# Substitutions in a nanobody directed at a PqqD family protein

The target is a PqqD family protein from Bacillaceae.

Target sequence: MLLNEELARDCFYQVNKENTCKELNSQMYIWNQQNNTYYKIGEIGTVIWEYCKYPISEQQIVAMLMEDYEVSKEECEQQVEYFLAELLADNLLVKVDLKGCLE

Starting nanobody, numbered sequentially rather than by an antibody scheme: EVQLVESGGGLVQAGGSLRLFCAASGFTFSNSEDAWLRQAPGKRREWVATIFDDGNTEYADSVKDRFTISRDNAKNTVSLQMNSLKPEDTAIYFCARLVRRGPSLAELGYFYWGQGTQVTVSS

Predicted structure:
Amino acid sequence: MLLNEELARDCFYQVNKENTCKELNSQMYIWNQQNNTYYKIGEIGTVIWEYCKYPISEQQIVAMLMEDYEVSKEECEQQVEYFLAELLADNLLVKVDLKGCLE
Amino acid sequence: EVQLVESGGGLVQAGGSLRLFCAASGFTFSNSEDAWLRQAPGKRREWVATIFDDGNTEYADSVKDRFTISRDNAKNTVSLQMNSLKPEDTAIYFCARLVRRGPSLAELGYFYWGQGTQVTVSS
């Protein structure tokens, strides 16, 4: 009996490589030419961005952040979820569905 | 509610100078990060200069030593002094201000733009 729908719902994220990045005054900026918008990522956001250079899950991001920062799991999950949703909405990040790739 | 209004554009001969102004309203902080960008007809929007919240500045190579960005926090304005203008500087110039949204831990910032002011440099 197959009980684990979590395998079917695992979501991995990766930076959208079509955007370009520029460092100005030691800070990270992203140019999205499709929507003609410049973005700036904060310090924690930059750490998350670096994790997303390769496919990574929300749970993995939360675990890695909690090793480096003093934050509750609930707060970290909420902020990561919000940040990933913002990046997805502006096509700065893409979903990679590994279930589809394994079929 | 948030507004950026550019002014000071116009027609100028090559080698001339112009000063652009950007008036900001609806923002609630004293130190900001502001930029000027420009867009020539048929081309992509190009970054020109940034003034950071600490007062440091950066310039695109194409305008370095000719353009100066400055900010007056008391008036909530940003300026771009443009000297030694070239026909290649002809563009609509946009003021942009960084606005942060969302939780403080992983905040994503967005640049809001004004409607732009036309600068035309004749040869």

All structures and binding effects described here are computed predictions that only experiments could confirm.

## Trial 1: F to S at position 52

The binder's F52 lies in CDR2, and its contacts are unknown because the starting design cannot be placed reliably on the target. With serine, predicted binding is reduced. The placement stays uncertain, so no contact explains the result, and the starting design remains the parent sequence.

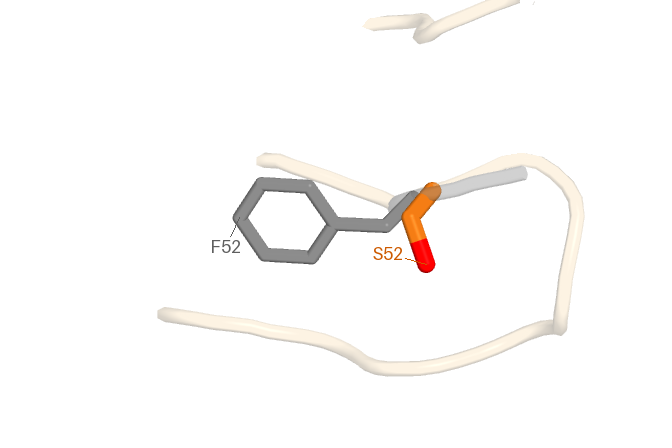
F to S at position 52, with the old binder overlaid on the new pose, the old side chain gray and the new orange; target residues, elsewhere blue, are too distant to draw. Dashes in these pictures mark polar contacts in a single prediction; a bond that most other predictions lack is treated as absent in the text.

## Trial 2: L to W at position 108

L108, in CDR3, likewise has no assignable contacts. Predicted binding is improved by tryptophan, which enters the parent sequence. The binder now adopts a defined position, with W108 against target Y39, I41, F83, E86 and L87. The broad indole ring probably anchors the loop on this largely hydrophobic patch.

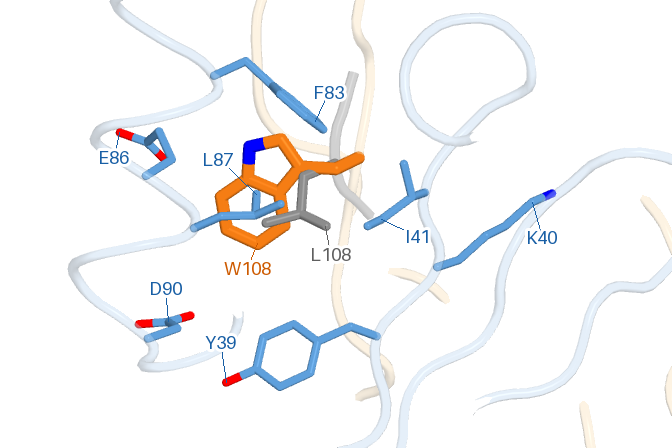
L to W at position 108, with target Y39, I41, F83, E86 and L87.

## Trial 3: F to W at position 111

F111 in CDR3 rests against target Y29 and Y38 and shares a backbone hydrogen bond with Y38. Tryptophan greatly reduces predicted binding, and phenylalanine stays. The variant has no dependable placement, perhaps because the larger ring cannot fit without disturbing the backbone pairing.

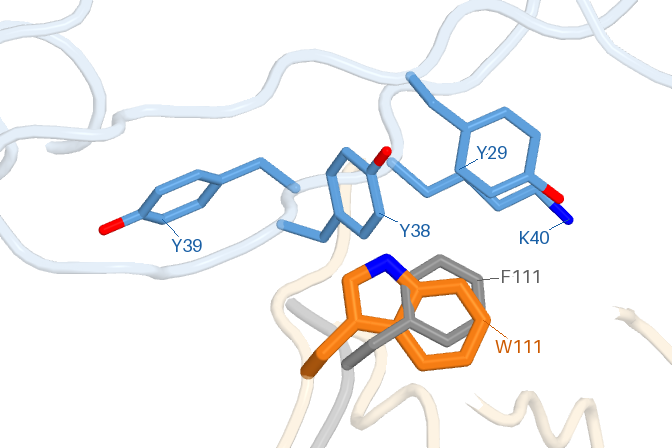
F to W at position 111, beside target Y29 and Y38.

## Trial 4: E to Y at position 33

In CDR1, E33 hydrogen-bonds to target Y29 and lies along target K40, forming a salt bridge. Predicted binding is sharply reduced with tyrosine, which is discarded. No reliable complex emerges, plausibly because a bulky neutral ring cannot reproduce the charge pairing.

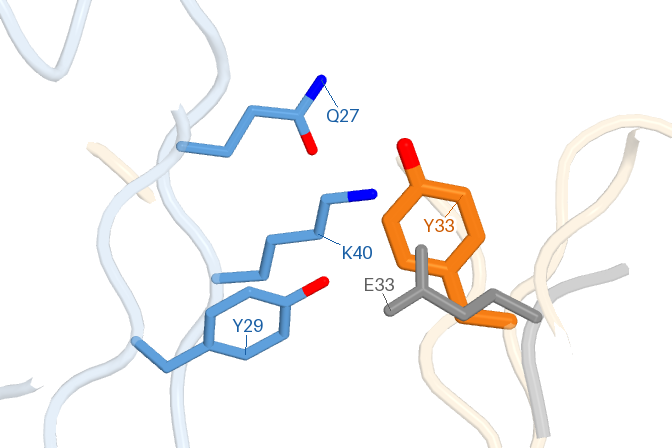
E to Y at position 33, overlaid on the parent pose near target Q27, Y29 and K40.

## Trial 5: G to N at position 102

G102 in CDR3 only grazes target Y82. Asparagine reduces predicted binding and is not kept. It sits more fully against Y82, but binder P103 loses target Q79, and framework W113 loses target N36 and T37. Adding a side chain may shift the loop, costing more elsewhere than it gains locally.

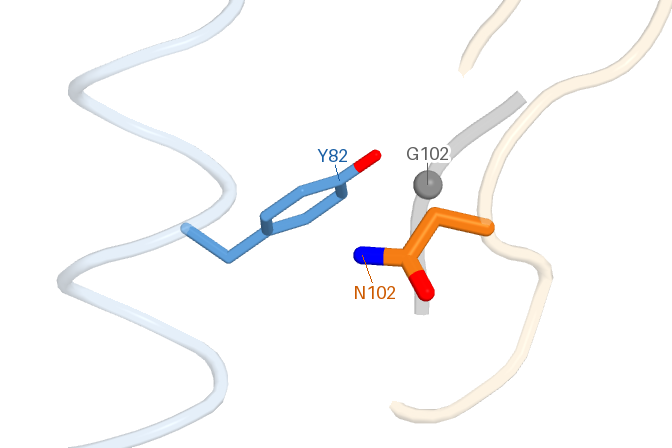
G to N at position 102, beside target Y82.

## Trial 6: L to N at position 105

L105 in CDR3 contacts target I44, C76 and Q79, and its backbone hydrogen-bonds to Q79. With asparagine, predicted binding is greatly reduced, so the parent sequence stands. The binder's position becomes uncertain, and the likely cause is a polar amide in mostly nonpolar surroundings.

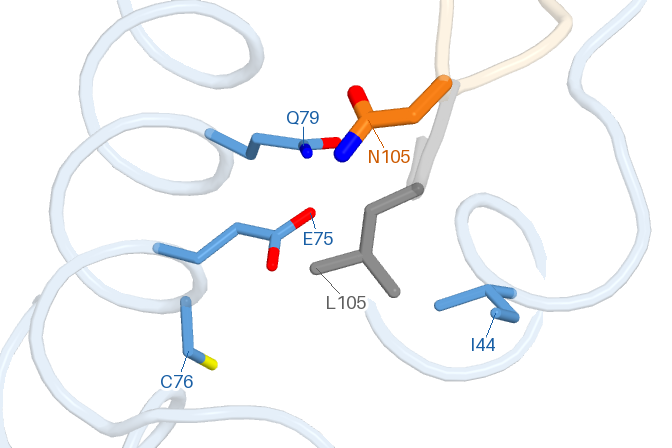
L to N at position 105, overlaid on the parent pose near target I44, C76 and Q79.

## Trial 7: L to F at position 105

The same leucine, lying against target I44, C76 and Q79, becomes phenylalanine. Predicted binding is improved, and the substitution is carried forward. F105 preserves those contacts and the backbone hydrogen bond while reaching target L65, and binder F52 now meets target N25. The larger hydrophobic group appears to fill the space between the target's helices better.

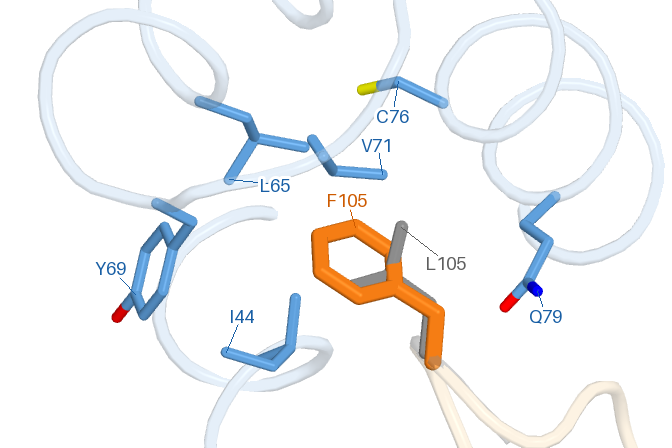
L to F at position 105, among target I44, L65, C76 and Q79.

## Trial 8: S to Y at position 32 and P to G at position 103

S32 in CDR1 has no consistent target contact, whereas P103 in CDR3 leans on target Q79 and Y82. Together the substitutions improve predicted binding and join the parent sequence. Y32 finds no steady partner, and G103 merely brushes Q79. These contacts do not explain the gain, and neither substitution can be credited alone.

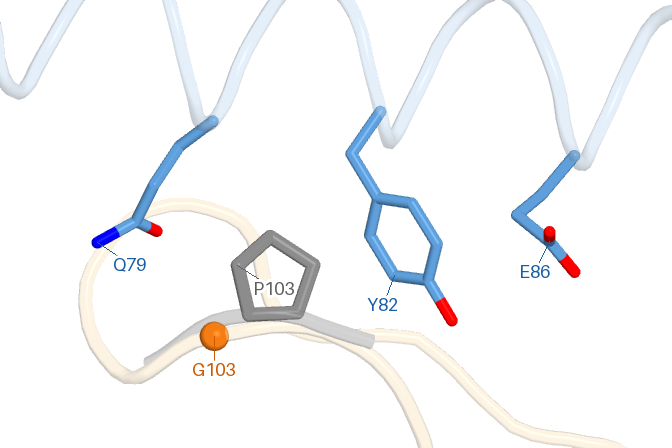
P to G at position 103, with target Q79, Y82 and E86.

## Trial 9: F to M at position 111

Methionine replaces the CDR3 ring that lies against target Y29 and Y38. Predicted binding is strongly reduced, and F111 is retained. The complex is no longer modelled reliably, suggesting that a flexible hydrophobic chain cannot stand in for a flat ring beside these tyrosines.

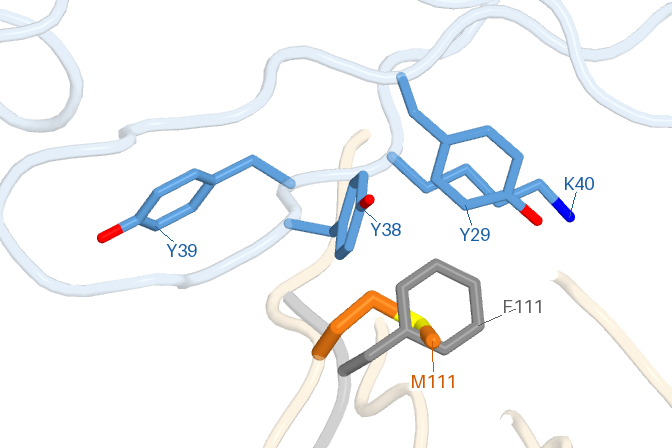
F to M at position 111, beside target Y29 and Y38.

## Trial 10: R to P at position 100, S to P at position 104 and E to F at position 107

Within CDR3, R100 holds a positive charge near the similarly charged target K40, S104 lightly touches target Q79, and E107 shares a backbone hydrogen bond with target G42. Predicted binding is improved, and all three substitutions are kept.

P100 has no lasting contact, P104 still skims Q79, and F107 keeps the hydrogen bond while settling against K40 and G42. Relief of charge repulsion, added packing and a loop stiffened by proline could each contribute, but the trial does not separate them.

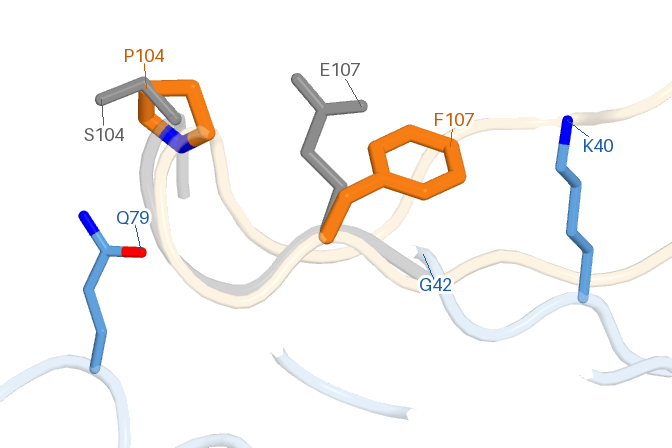
E to F at position 107 and S to P at position 104, with target K40, G42 and Q79.

## Trial 11: F to M at position 111

In the updated parent sequence, F111 still contacts target Y29 and Y38 and pairs with the Y38 backbone. Methionine again greatly reduces predicted binding and is dropped. The placement is once more uncertain, so the altered loop apparently still depends on this ring.

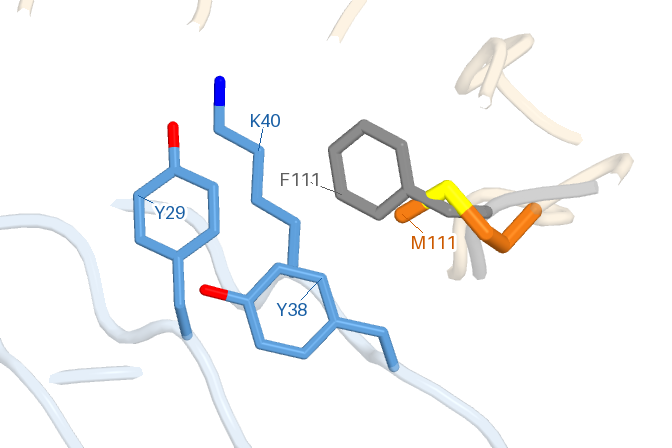
F to M at position 111, overlaid on the parent pose near target Y29, Y38 and K40.

## Trial 12: E to I at position 33, E to W at position 58 and G to Q at position 103

E33 bonds with target Y29 and K40, E58 in CDR2 rests on target L24, and G103 grazes target Q79. Predicted binding is severely reduced, and none of the substitutions is kept. The variant cannot be positioned with confidence. Loss of the E33 salt bridge is a plausible cause, although either accompanying substitution could matter.

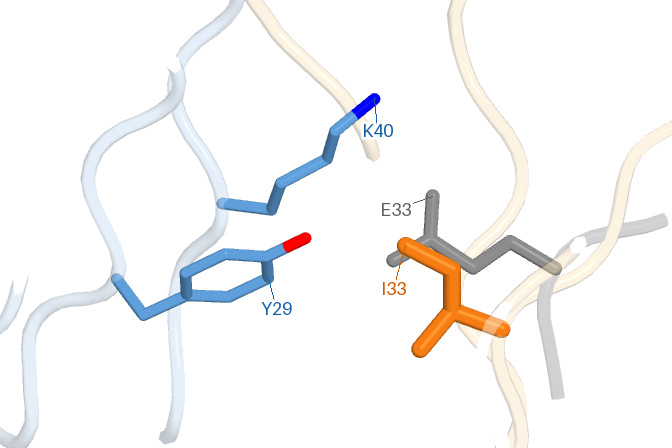
E to I at position 33, with target Y29 and K40.

## Trial 13: P to Y at position 104 and A to Q at position 106

In CDR3, P104 makes glancing contact with target Q79, while A106 touches target F83 and hydrogen-bonds to Q79 through its backbone. The pair greatly reduces predicted binding and is set aside.

Y104 adds no contact, and Q106 keeps F83 but loses the hydrogen bond. Binder F105 and F107 lose target Y69 and G42 respectively, though framework W47 gains target K22. One or both larger side chains may displace the loop.

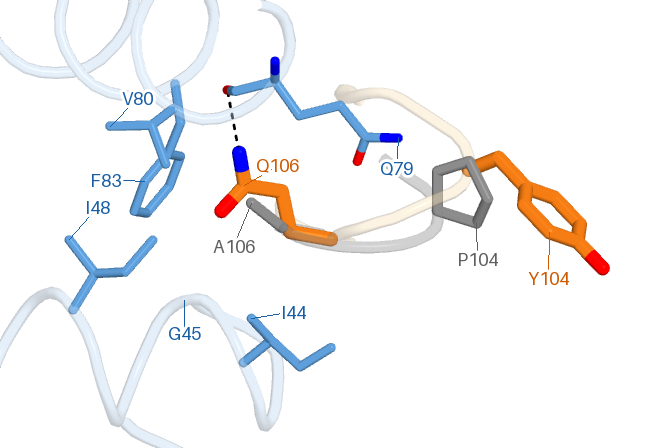
A to Q at position 106 and P to Y at position 104, with target I44, Q79 and F83.

## Trial 14: E to R at position 33 and G to P at position 109

Both original residues engage target K40, E33 by its salt bridge and G109, in CDR3, by a hydrogen bond between backbones. Predicted binding is much reduced, and the parent sequence stands. No trustworthy placement remains. Either substitution could be responsible, since arginine would repel the lysine and proline lacks a backbone amide hydrogen to donate.

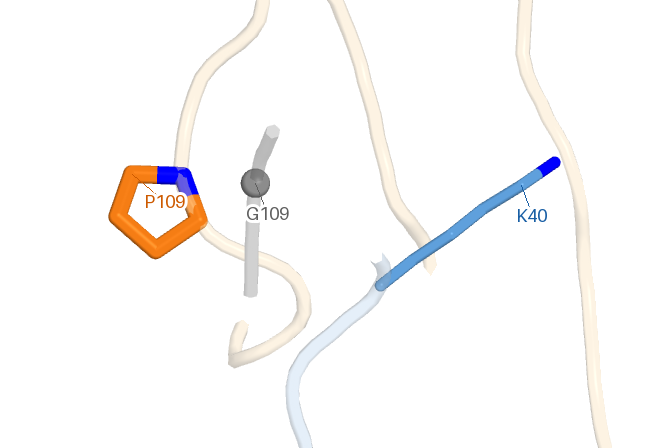
G to P at position 109, overlaid on the parent pose near target K40.

## Trial 15: E to D at position 33

Aspartate shortens the side chain that bonds with target Y29 and K40 by one methylene, preserving its charge. Predicted binding is greatly reduced, so glutamate stays.

D33 keeps the hydrogen bond and salt bridge but no longer lies along K40. Binder W47 gains target K22 and binder F52 gains target L24 and N25, while F105 and A106 lose their backbone hydrogen bonds to target Q79. The shorter reach may tilt the binder at the expense of CDR3.

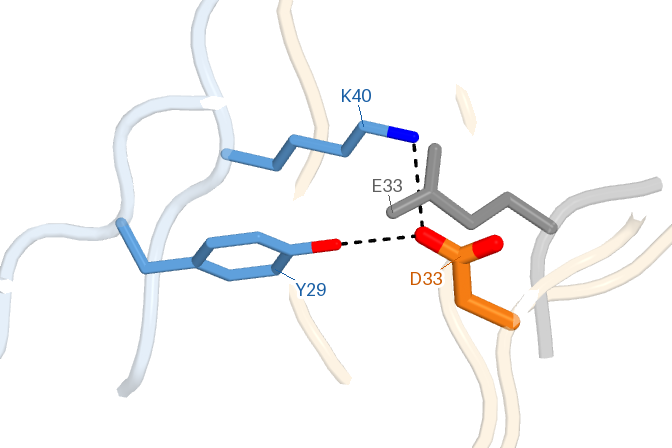
E to D at position 33, with target Y29 and K40.

## Trial 16: F to L at position 111

Leucine takes the place of F111, the neighbour of target Y29 and Y38. The result is a large reduction in predicted binding, and leucine is rejected. The binding geometry becomes uncertain, suggesting that a branched aliphatic group does not match this surface either.

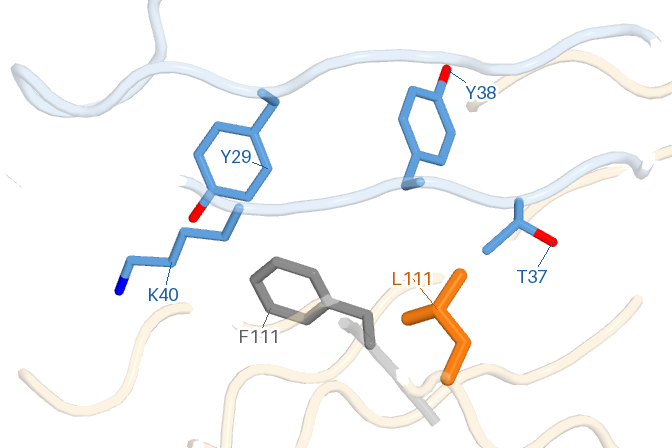
F to L at position 111, beside target Y29, T37 and Y38.

## Trial 17: F to P at position 105

In the current parent sequence, F105 contacts target I44, L65, Y69, V71, C76 and Q79. Predicted binding is sharply reduced by proline, which is not adopted. P105 touches only Q79, the backbone hydrogen bonds from positions 105 and 106 disappear, and F107 loses target G42. Proline probably both empties the pocket and distorts the backbone.

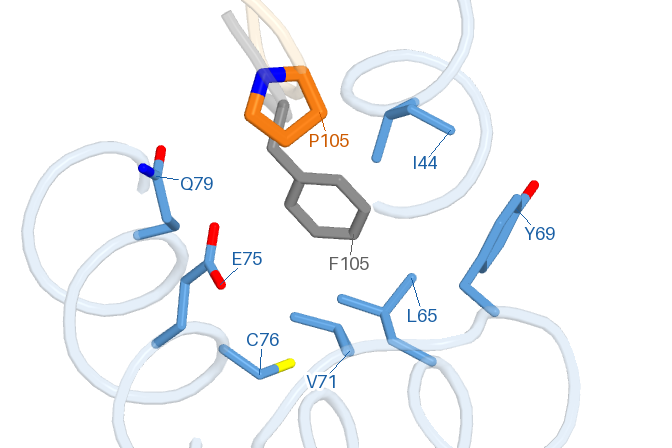
F to P at position 105, among target I44, L65, Y69, V71, C76 and Q79.

## Trial 18: F to R at position 105

Arginine replaces F105 in the same pocket, beside the backbone hydrogen bond to target Q79. Predicted binding is heavily reduced, and phenylalanine remains. R105 contacts only target I44, the backbone bonds to Q79 are lost, and F107 no longer rests on target K40 and G42. The cost of burying a charge is the likely reason.

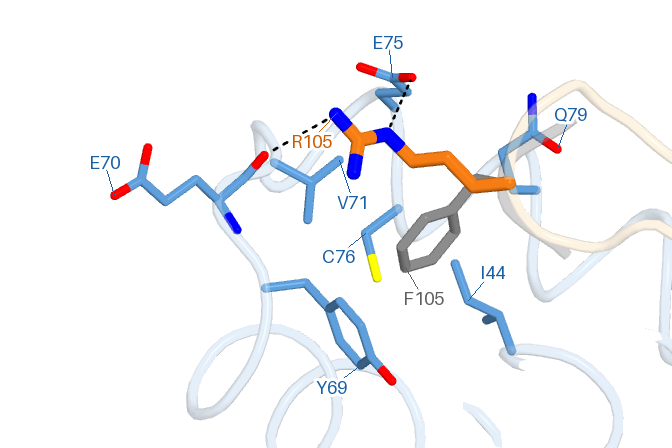
F to R at position 105, among target I44, Y69, V71, C76 and Q79.

## Trial 19: F to N at position 111

F111, set against target Y29 and Y38, becomes asparagine. Predicted binding is greatly reduced, and the parent sequence is retained. The variant has no well-defined position, presumably because a small polar amide cannot supply the ring's packing surface.

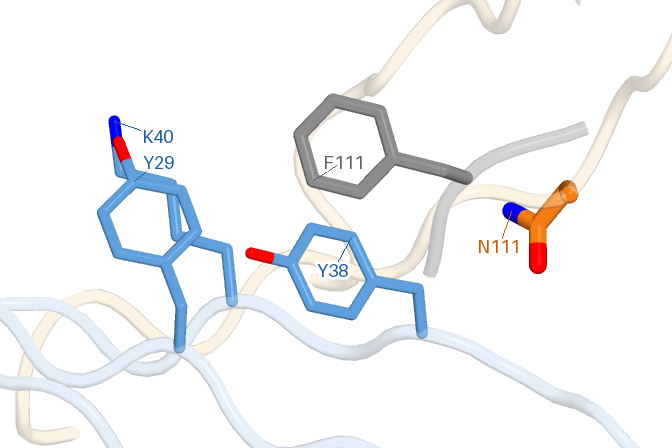
F to N at position 111, overlaid on the parent pose near target Y29, Y38 and K40.

## The resulting design and what the predictions favor

The best design comes from trial 10 and carries Y32, P100, G103, P104, F105, F107 and W108. Its predicted binding is greatly improved over the start, and its interface is modelled with moderate confidence.

Final sequence: EVQLVESGGGLVQAGGSLRLFCAASGFTFSNYEDAWLRQAPGKRREWVATIFDDGNTEYADSVKDRFTISRDNAKNTVSLQMNSLKPEDTAIYFCARLVPRGGPFAFWGYFYWGQGTQVTVSS

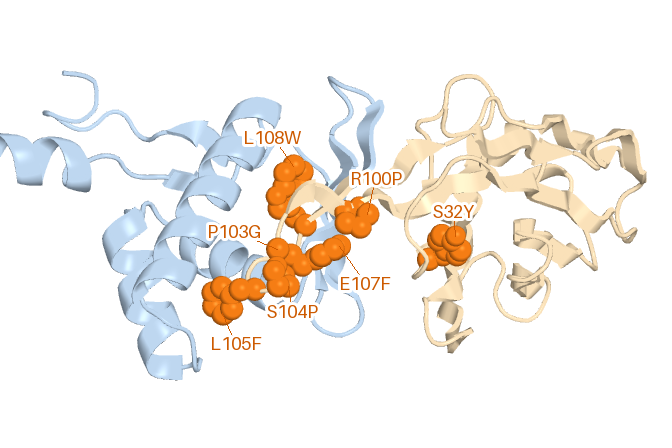
The final complex, with the target pale blue, the binder pale orange and side chains that differ from the start as orange spheres.

The predictions favor a CDR3 that hydrogen-bonds to the backbone of target Y38, K40 and G42 while presenting aromatic side chains to the surfaces alongside. Tryptophan at binder position 108 suits the patch around target I41, F83 and L87. Phenylalanine at 105 suits the pocket lined by target I44, L65 and C76, where polar, charged and proline residues fare poorly. Position 111 favors phenylalanine over every larger, aliphatic or polar alternative tried. Outside CDR3, glutamate at 33 appears to supply both the charge and the reach for target Y29 and K40, since even aspartate is disfavored.

Support for phenylalanine at binder position 107, small residues at 106 and 109, and no positive charge at 100 is less direct, because these positions change only in combination. Across the interface, the predictions argue against sacrificing the backbone hydrogen bonds to target Q79, even where new contacts appear elsewhere.